Substitutions in a nanobody modelled against a gamma-glutamylcyclotransferase family protein

Target, a gamma-glutamylcyclotransferase family protein from Salinisphaera shabanensis: MHQVFVYGTLRPGGRNHHFMATATHLGAYTTPAAFTLLDTGPYPAALDEGKTALVGDVFTVDDDTFAALDRLEDYPVHYTRRKLATDYGDAWVYLWIAAQDPTWPVIDHGDWCRHMREHSDNS

Starting nanobody (both chains numbered sequentially): QVQLVESGGGLVQPRGSLRLSCAASGFTFRIAAMSWYRQAPGKEREMVSTIILVLNRINYSDSVKGRFTISRDNAKNTVYLHMNSLKPEDTAVYYCNAYSKFIDPWGQGTQVTVSS

Modelled complex:
Amino acid sequence: MHQVFVYGTLRPGGRNHHFMATATHLGAYTTPAAFTLLDTGPYPAALDEGKTALVGDVFTVDDDTFAALDRLEDYPVHYTRRKLATDYGDAWVYLWIAAQDPTWPVIDHGDWCRHMREHSDNS
Amino acid sequence: QVQLVESGGGLVQPRGSLRLSCAASGFTFRIAAMSWYRQAPGKEREMVSTIILVLNRINYSDSVKGRFTISRDNAKNTVYLHMNSLKPEDTAVYYCNAYSKFIDPWGQGTQVTVSS
């Protein structure tokens, strides 16, 4: 079993949340203000530097689900992962390490799902 | 470079069967899920079946449950849609989709026509 902190499309209500269908939801968590959250369009990319707290959720996943997440995130090519201390213990977080597009907007409030709700009225 | 090629469509009588194939090529990263969608004239494209590859988790739309089966051949990078008990309502262009977070390509489609 692994703990994973998710801040993007894997969160409840996100496009890829169905990958988490058998996972146990431990609860919501907001990280320290140590990241940058970028809007790539269809998904967010968090950088392991900056002044933004990431809003997310912590799950416990089995080995098969964890392998599926690595595949979804194209680990270790597009995203890397590292351990992050949370209120639920250490959890893996996926962090963007591929090339960045300088036109990607910054999500200053750190909440991808809120960001997507606010911008869905424009589509 | 990235290609999805559907095949196996055609004209079939009601209660007949058909097997669609979707061959994937040109990917430089791993595909997370593969899906079949269909679109009848004047209607929006709708999901038929999805398989999350690592989990081997399969979902079907309610309209095809019990009649259609998705399967895969990892050696050929191919997924199949086995369609049984076909109805005139199943008439549509069937599209294959391969999903990764970074690219979401579609095939050109294959026509399935079930005579009324």

All structures were computed, and the effect of each sequence change was judged from the predicted interface rather than measured.

Trial 1 made I52H in CDR2, where the isoleucine had packed against target H18 and F19. Relative to the starting design, the substitution weakened the predicted association. No reliable pose emerged, but a polar imidazole may be a poorer partner than an aliphatic side chain for these helical rings.

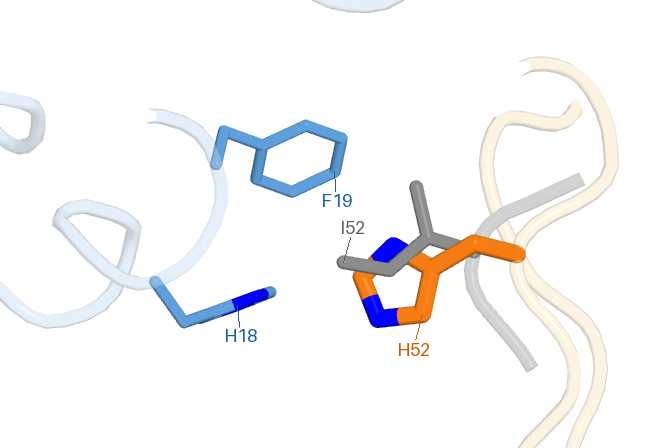
I52H near target H18 and F19, with the old side chain gray, the new one orange and target residues blue. The close-ups each come from a single predicted structure, whose polar contacts are dashed; the discussion ignores those that don't recur across predictions.

Trial 2 combined F102Y and D104S in CDR3. F102 had lain against target Y43, E73, D74, H78, Y79 and W96, while D104 had formed a salt bridge with target R15. In this binder, the pair sharply reduced predicted binding. The pose was uncertain, and the cost of adding a hydroxyl could not be separated from that of removing a charge.

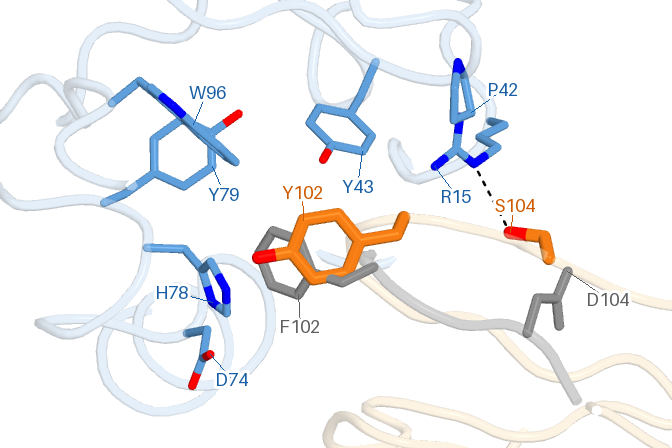
F102Y and D104S among target R15, Y43, H78, Y79 and W96.

Trial 3 made R57I, replacing a CDR2 arginine that hydrogen-bonded to the backbone of target H18. The predicted outcome was a loss of binding. No dependable geometry was obtained, though a short, branched side chain may lack the reach this position needs.

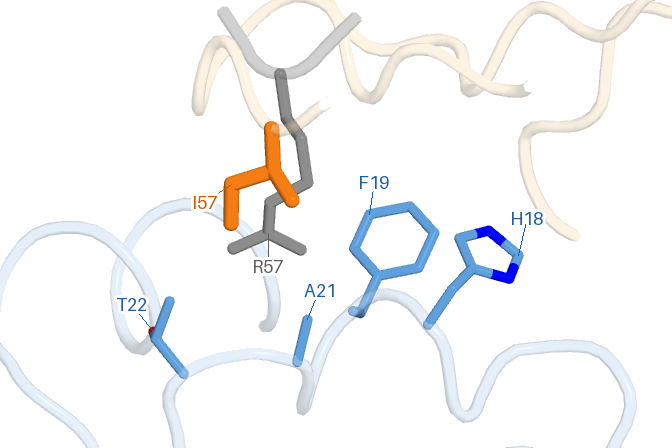
R57I beside target H18, F19, A21 and T22.

Trial 4 made L55Y in CDR2, where the leucine had rested on helical target residues D64 and A68. The substitution greatly weakened the modelled association compared with the starting design. The variant could not be placed with confidence, perhaps because a rigid ring fitted badly against the helix.

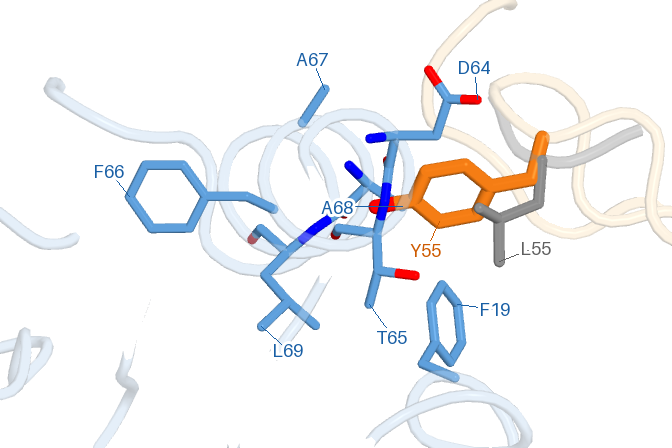
L55Y laid onto the earlier design's pose, near target D64, T65 and A68.

Trial 5 made V54W at the neighbouring valine, which touched target A67, A68 and R71. In this binder, the change was predicted to reduce binding severely. No trustworthy pose resulted, and the broad indole may have been difficult to accommodate there.

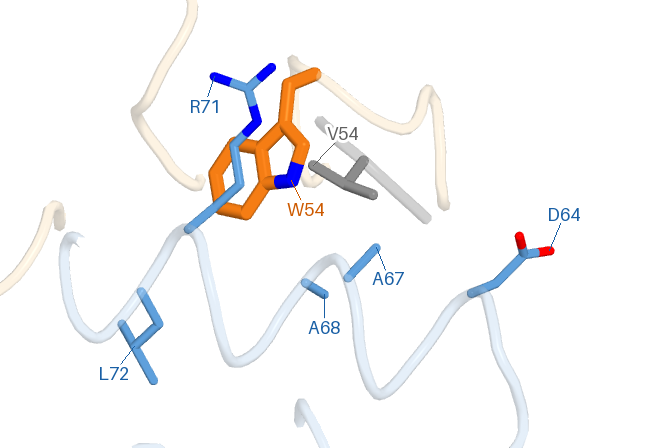
V54W against target A67, A68 and R71.

Trial 6 made A33E at a CDR1 alanine with no consistent target contact. The computed outcome was a gain in binding, and this variant became the best design so far. E33 formed a salt bridge with target R15 and both hydrogen-bonded to and packed against target H18. The longer, acidic side chain probably reached polar partners that alanine could not. This apparently outweighed the loss of binder A32's packing and binder I31's backbone hydrogen bond to target R71.

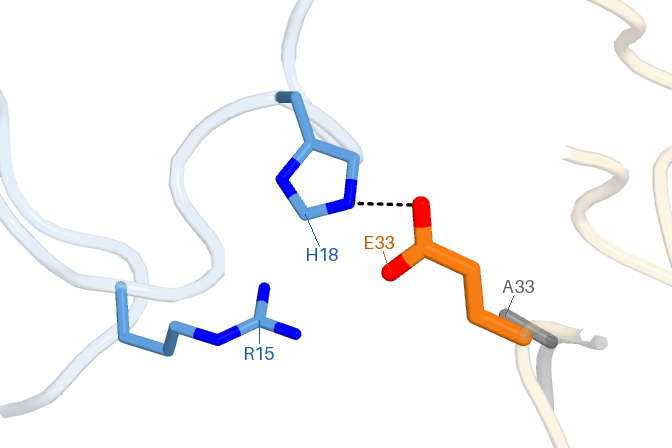
A33E with target R15 and H18.

Trial 7 added L55F and K101F to the A33E design. L55 had contacted target D64 and A68. K101, in CDR3, had packed against target Y43 and L72, with a salt bridge to E73 and a hydrogen bond to Y79. Relative to the best design so far, the pair markedly weakened the predicted association. The pose was unresolved, and either another ring at 55 or the missing lysine charge could have been responsible.

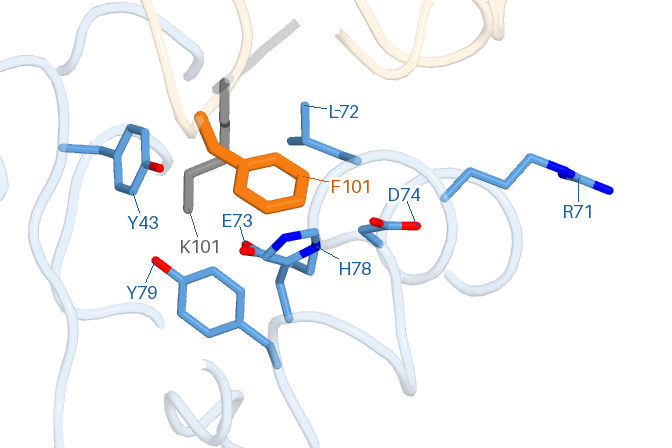
K101F near target Y43, L72, E73 and Y79.

Trial 8 paired I52V with K101A, shortening the side chains that met target H18 and F19 and the patch around target E73, respectively. In this binder, they reduced predicted binding steeply and left no credible pose. Both unfavorable K101 variants lacked the charge that complemented E73, but neither isolated that effect.

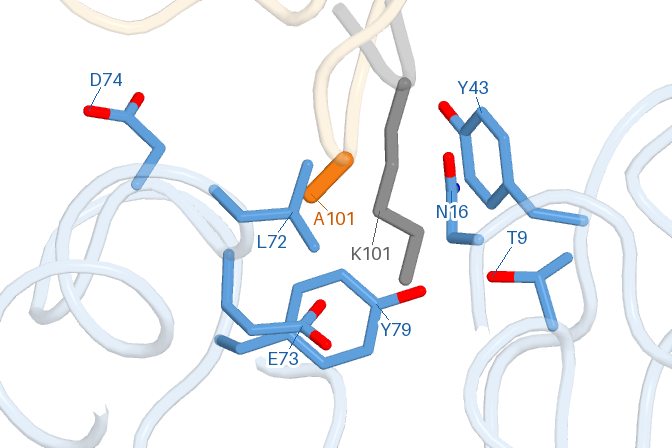
K101A near target Y43, L72, E73 and Y79.

Trial 9 combined Y99F and F102Q in CDR3. Y99 had packed against target R15 and N16 and hydrogen-bonded to the latter, and F102 had occupied the largely aromatic patch around target Y43 and W96. The outcome was a large predicted loss of binding. The pose was unreliable. Glutamine would plausibly match that patch poorly, although its share of the loss was unknown.

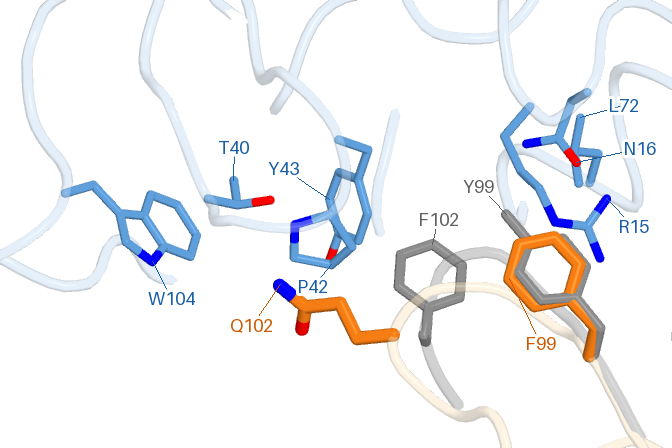
F102Q and Y99F laid onto the earlier design's pose, near target R15, N16, Y43 and L72.

Trial 10 made L55R, at the contact with target D64 and A68, together with F102H in the aromatic patch. Against the best design so far, the modelled association was far weaker. No convincing pose was found. A long, charged residue at 55 or a smaller, more polar ring at 102 might each have disturbed the fit.

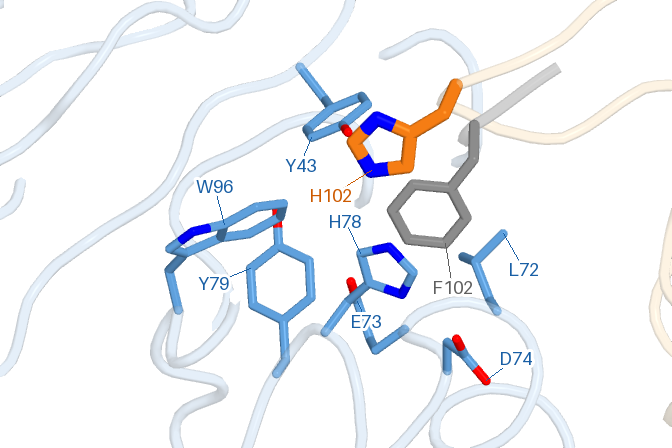
F102H laid onto the earlier design's pose, among target Y43, H78, Y79 and W96.

Trial 11 combined R57M and Y99G. R57 had bonded to the backbone of target H18 and touched A21, while Y99 had engaged target R15 and N16. In this binder, the pair left predicted binding essentially unaltered and was not kept. M57 retained the A21 contact, and G99 only grazed target R71 and L72. Binder E33 lost its salt bridge, but binder R30 gained one with target D64. Such rearrangement may have compensated, and neither original side chain appeared indispensable.

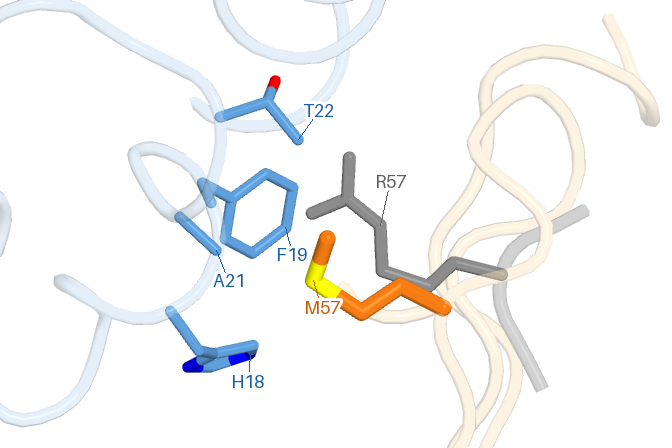
R57M beside target H18, F19, A21 and T22.

Trial 12 combined F29S, at a CDR1 position without stable target contact, and L55Q, at the leucine resting on target D64 and A68. The predicted outcome was a gain in binding, and both were carried forward. S29 likewise made no lasting contact, whereas Q55 hydrogen-bonded to target T65 and the F19 backbone and packed against T65 and A68. Binder I31 and A32 recovered the contacts lost in trial 6. A flexible, neutral amide seemed well matched to this partly polar surface, although F29S could have contributed by altering its loop.

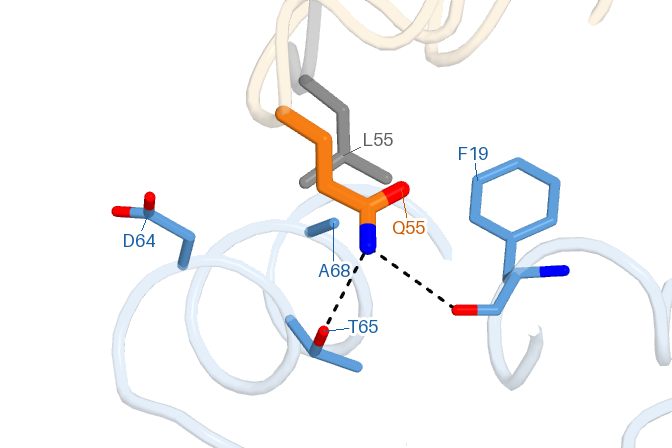
L55Q among target F19, D64, T65 and A68.

Trial 13 made I58P at a CDR2 residue that did not regularly touch the target. Relative to the best design so far, it strengthened the predicted association and was retained. P58 also stayed clear of the target, and binder K101 lost its hydrogen bond to target Y79, so the contacts did not explain the gain. Proline may have restrained the local backbone.

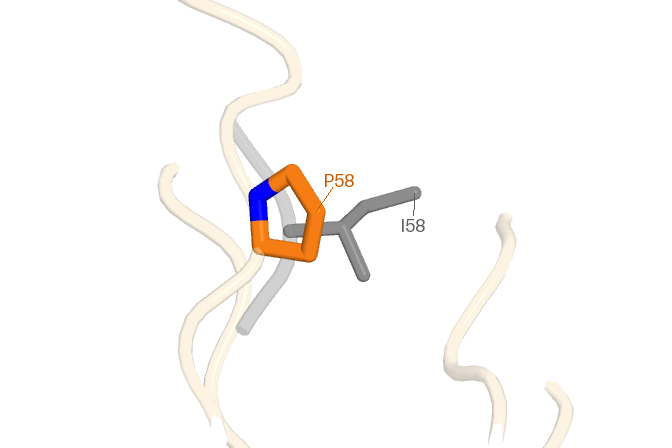
I58P, with no target residue near enough to be drawn.

Trial 14 made A32Y in CDR1, where the alanine had packed against target F19 and L72. In this binder, the substitution drastically reduced computed binding. No reliable pose was produced, suggesting that a space snug for a methyl group could not take a phenol ring.

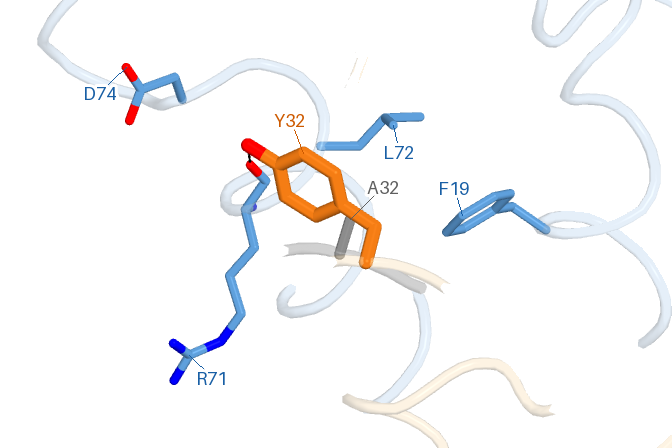
A32Y against target F19, R71, L72 and D74.

Trial 15 combined E33H and L53E. E33 had paired with target R15, hydrogen-bonded to H18 and packed against H18 and F19, while L53 in CDR2 had only brushed target R71. The outcome was a major loss of predicted binding. H33 kept the packing and hydrogen-bonded to target N16, but lacked the glutamate's bonds to R15 and H18. E53 remained marginal to R71, and binder Y99 lost its bond to N16. Removing the carboxylate at 33 was a plausible cause, but so was introducing a charge without a firm partner at 53.

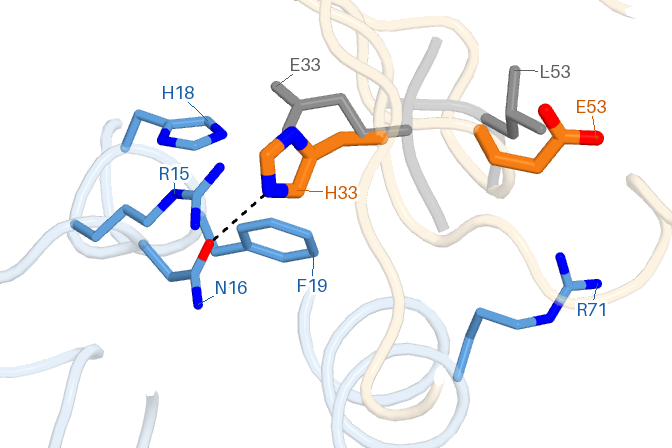
E33H and L53E with target R15, N16, H18, F19 and R71.

Trial 16 made F102G alone, removing the ring that lay against target Y43, D74, H78, Y79 and W96. Compared with the best design so far, the predicted association was greatly weakened. Although the pose was indeterminate, this isolated change suggested that the ring anchored CDR3, with glycine's flexibility a possible further cost.

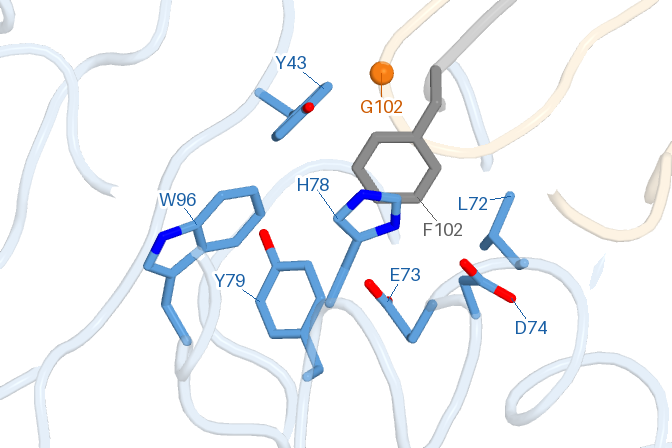
F102G among target Y43, D74, H78, Y79 and W96.

Trial 17 made V54Y at the valine contacting target A67, A68 and R71. In this binder, it did not appreciably alter predicted binding and was not adopted. Y54 packed against A67 and R71 and hydrogen-bonded to R71, while its A68 contact and binder E33's salt bridge disappeared. Gains and losses may have cancelled. The position could therefore hold a ring, although tryptophan had fared badly in the starting design.

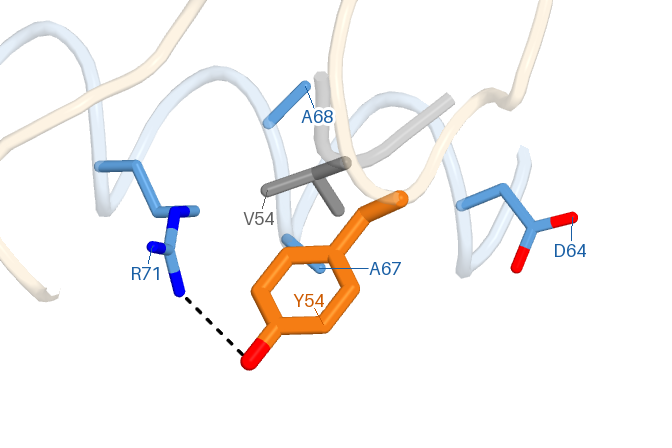
V54Y against target D64, A67, A68 and R71.

Trial 18 combined T28W and S29D in CDR1. T28 had made no persistent target contact, and S29 had only skimmed target R71. The modelled outcome was a gain in binding, and both substitutions were kept. W28 and D29 each hydrogen-bonded to R71 through the backbone, and D29 added a salt bridge to it. Binder S100 and K101 gained contacts with target L72, while binder E33 lost its salt bridge to target R15. Surrounding R71 with acceptors and a negative charge probably helped, but the two substitutions were not tested separately.

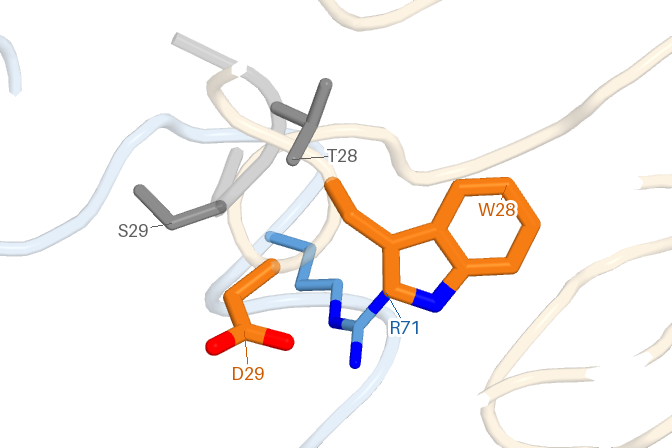
S29D and T28W at target R71, with the old binder laid onto the new pose.

Trial 19 made F102Y alone, at the ring contacting target Y43, D74, H78, Y79 and W96. Relative to the best design so far, the predicted association was about the same, and phenylalanine was retained. Y102 packed against only D74 and H78, while binder K101 gained a backbone hydrogen bond to target Y43 that may have compensated. This tolerance pointed to D104S in trial 2, although the surrounding sequence had since changed.

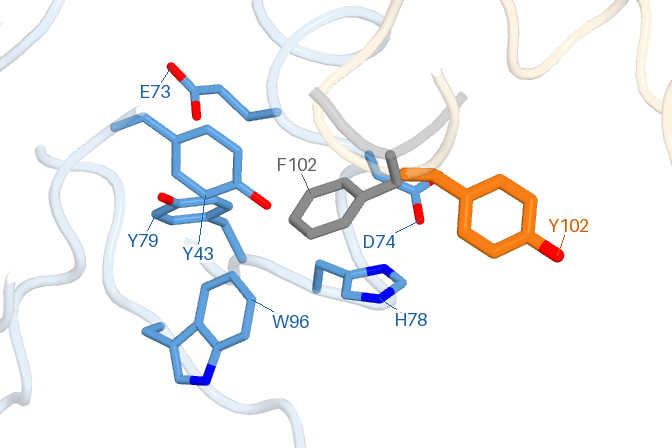
F102Y among target Y43, D74, H78, Y79 and W96.

The best design overall came from trial 18 and differed from the start by T28W, F29D, A33E, L55Q and I58P. Its interface was modelled with confidence, and its predicted binding was far better than that of the starting nanobody.

Final sequence: QVQLVESGGGLVQPRGSLRLSCAASGFWDRIAEMSWYRQAPGKEREMVSTIILVQNRPNYSDSVKGRFTISRDNAKNTVYLHMNSLKPEDTAVYYCNAYSKFIDPWGQGTQVTVSS

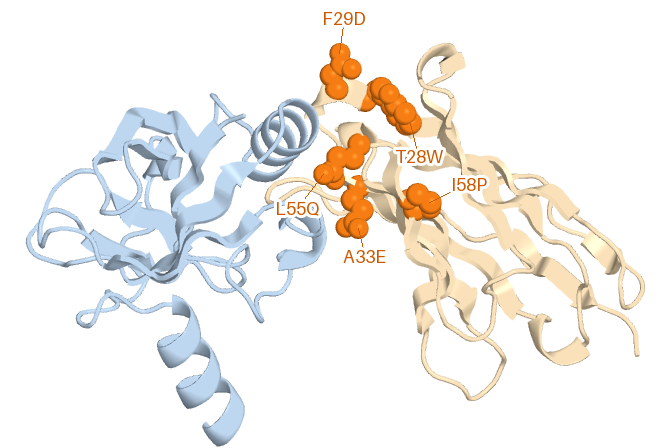
The final complex, with the target pale blue, the binder pale orange and side chains that differ from the start as orange spheres.

For this target, the predictions favored a CDR1 that presented backbone acceptors at 28, 29 and 31, and an aspartate at 29, to target R71. They also favored a small residue at 32 against target F19 and L72, and a glutamate at 33 beside target H18, even without its salt bridge to R15. In CDR2, the preferred residues were isoleucine at 52 against target H18 and F19, valine or tyrosine at 54, glutamine at 55 near target T65, and proline at 58 away from the interface. In CDR3, they favored phenylalanine or tyrosine at 102 in the target's aromatic patch and, less certainly, lysine at 101 opposite target E73 and aspartate at 104. R57 and Y99 could be replaced together at little predicted cost. The changes to avoid were tyrosine at 32 or 55, histidine at 52, tryptophan at 54, isoleucine at 57 and removal of the ring at 102.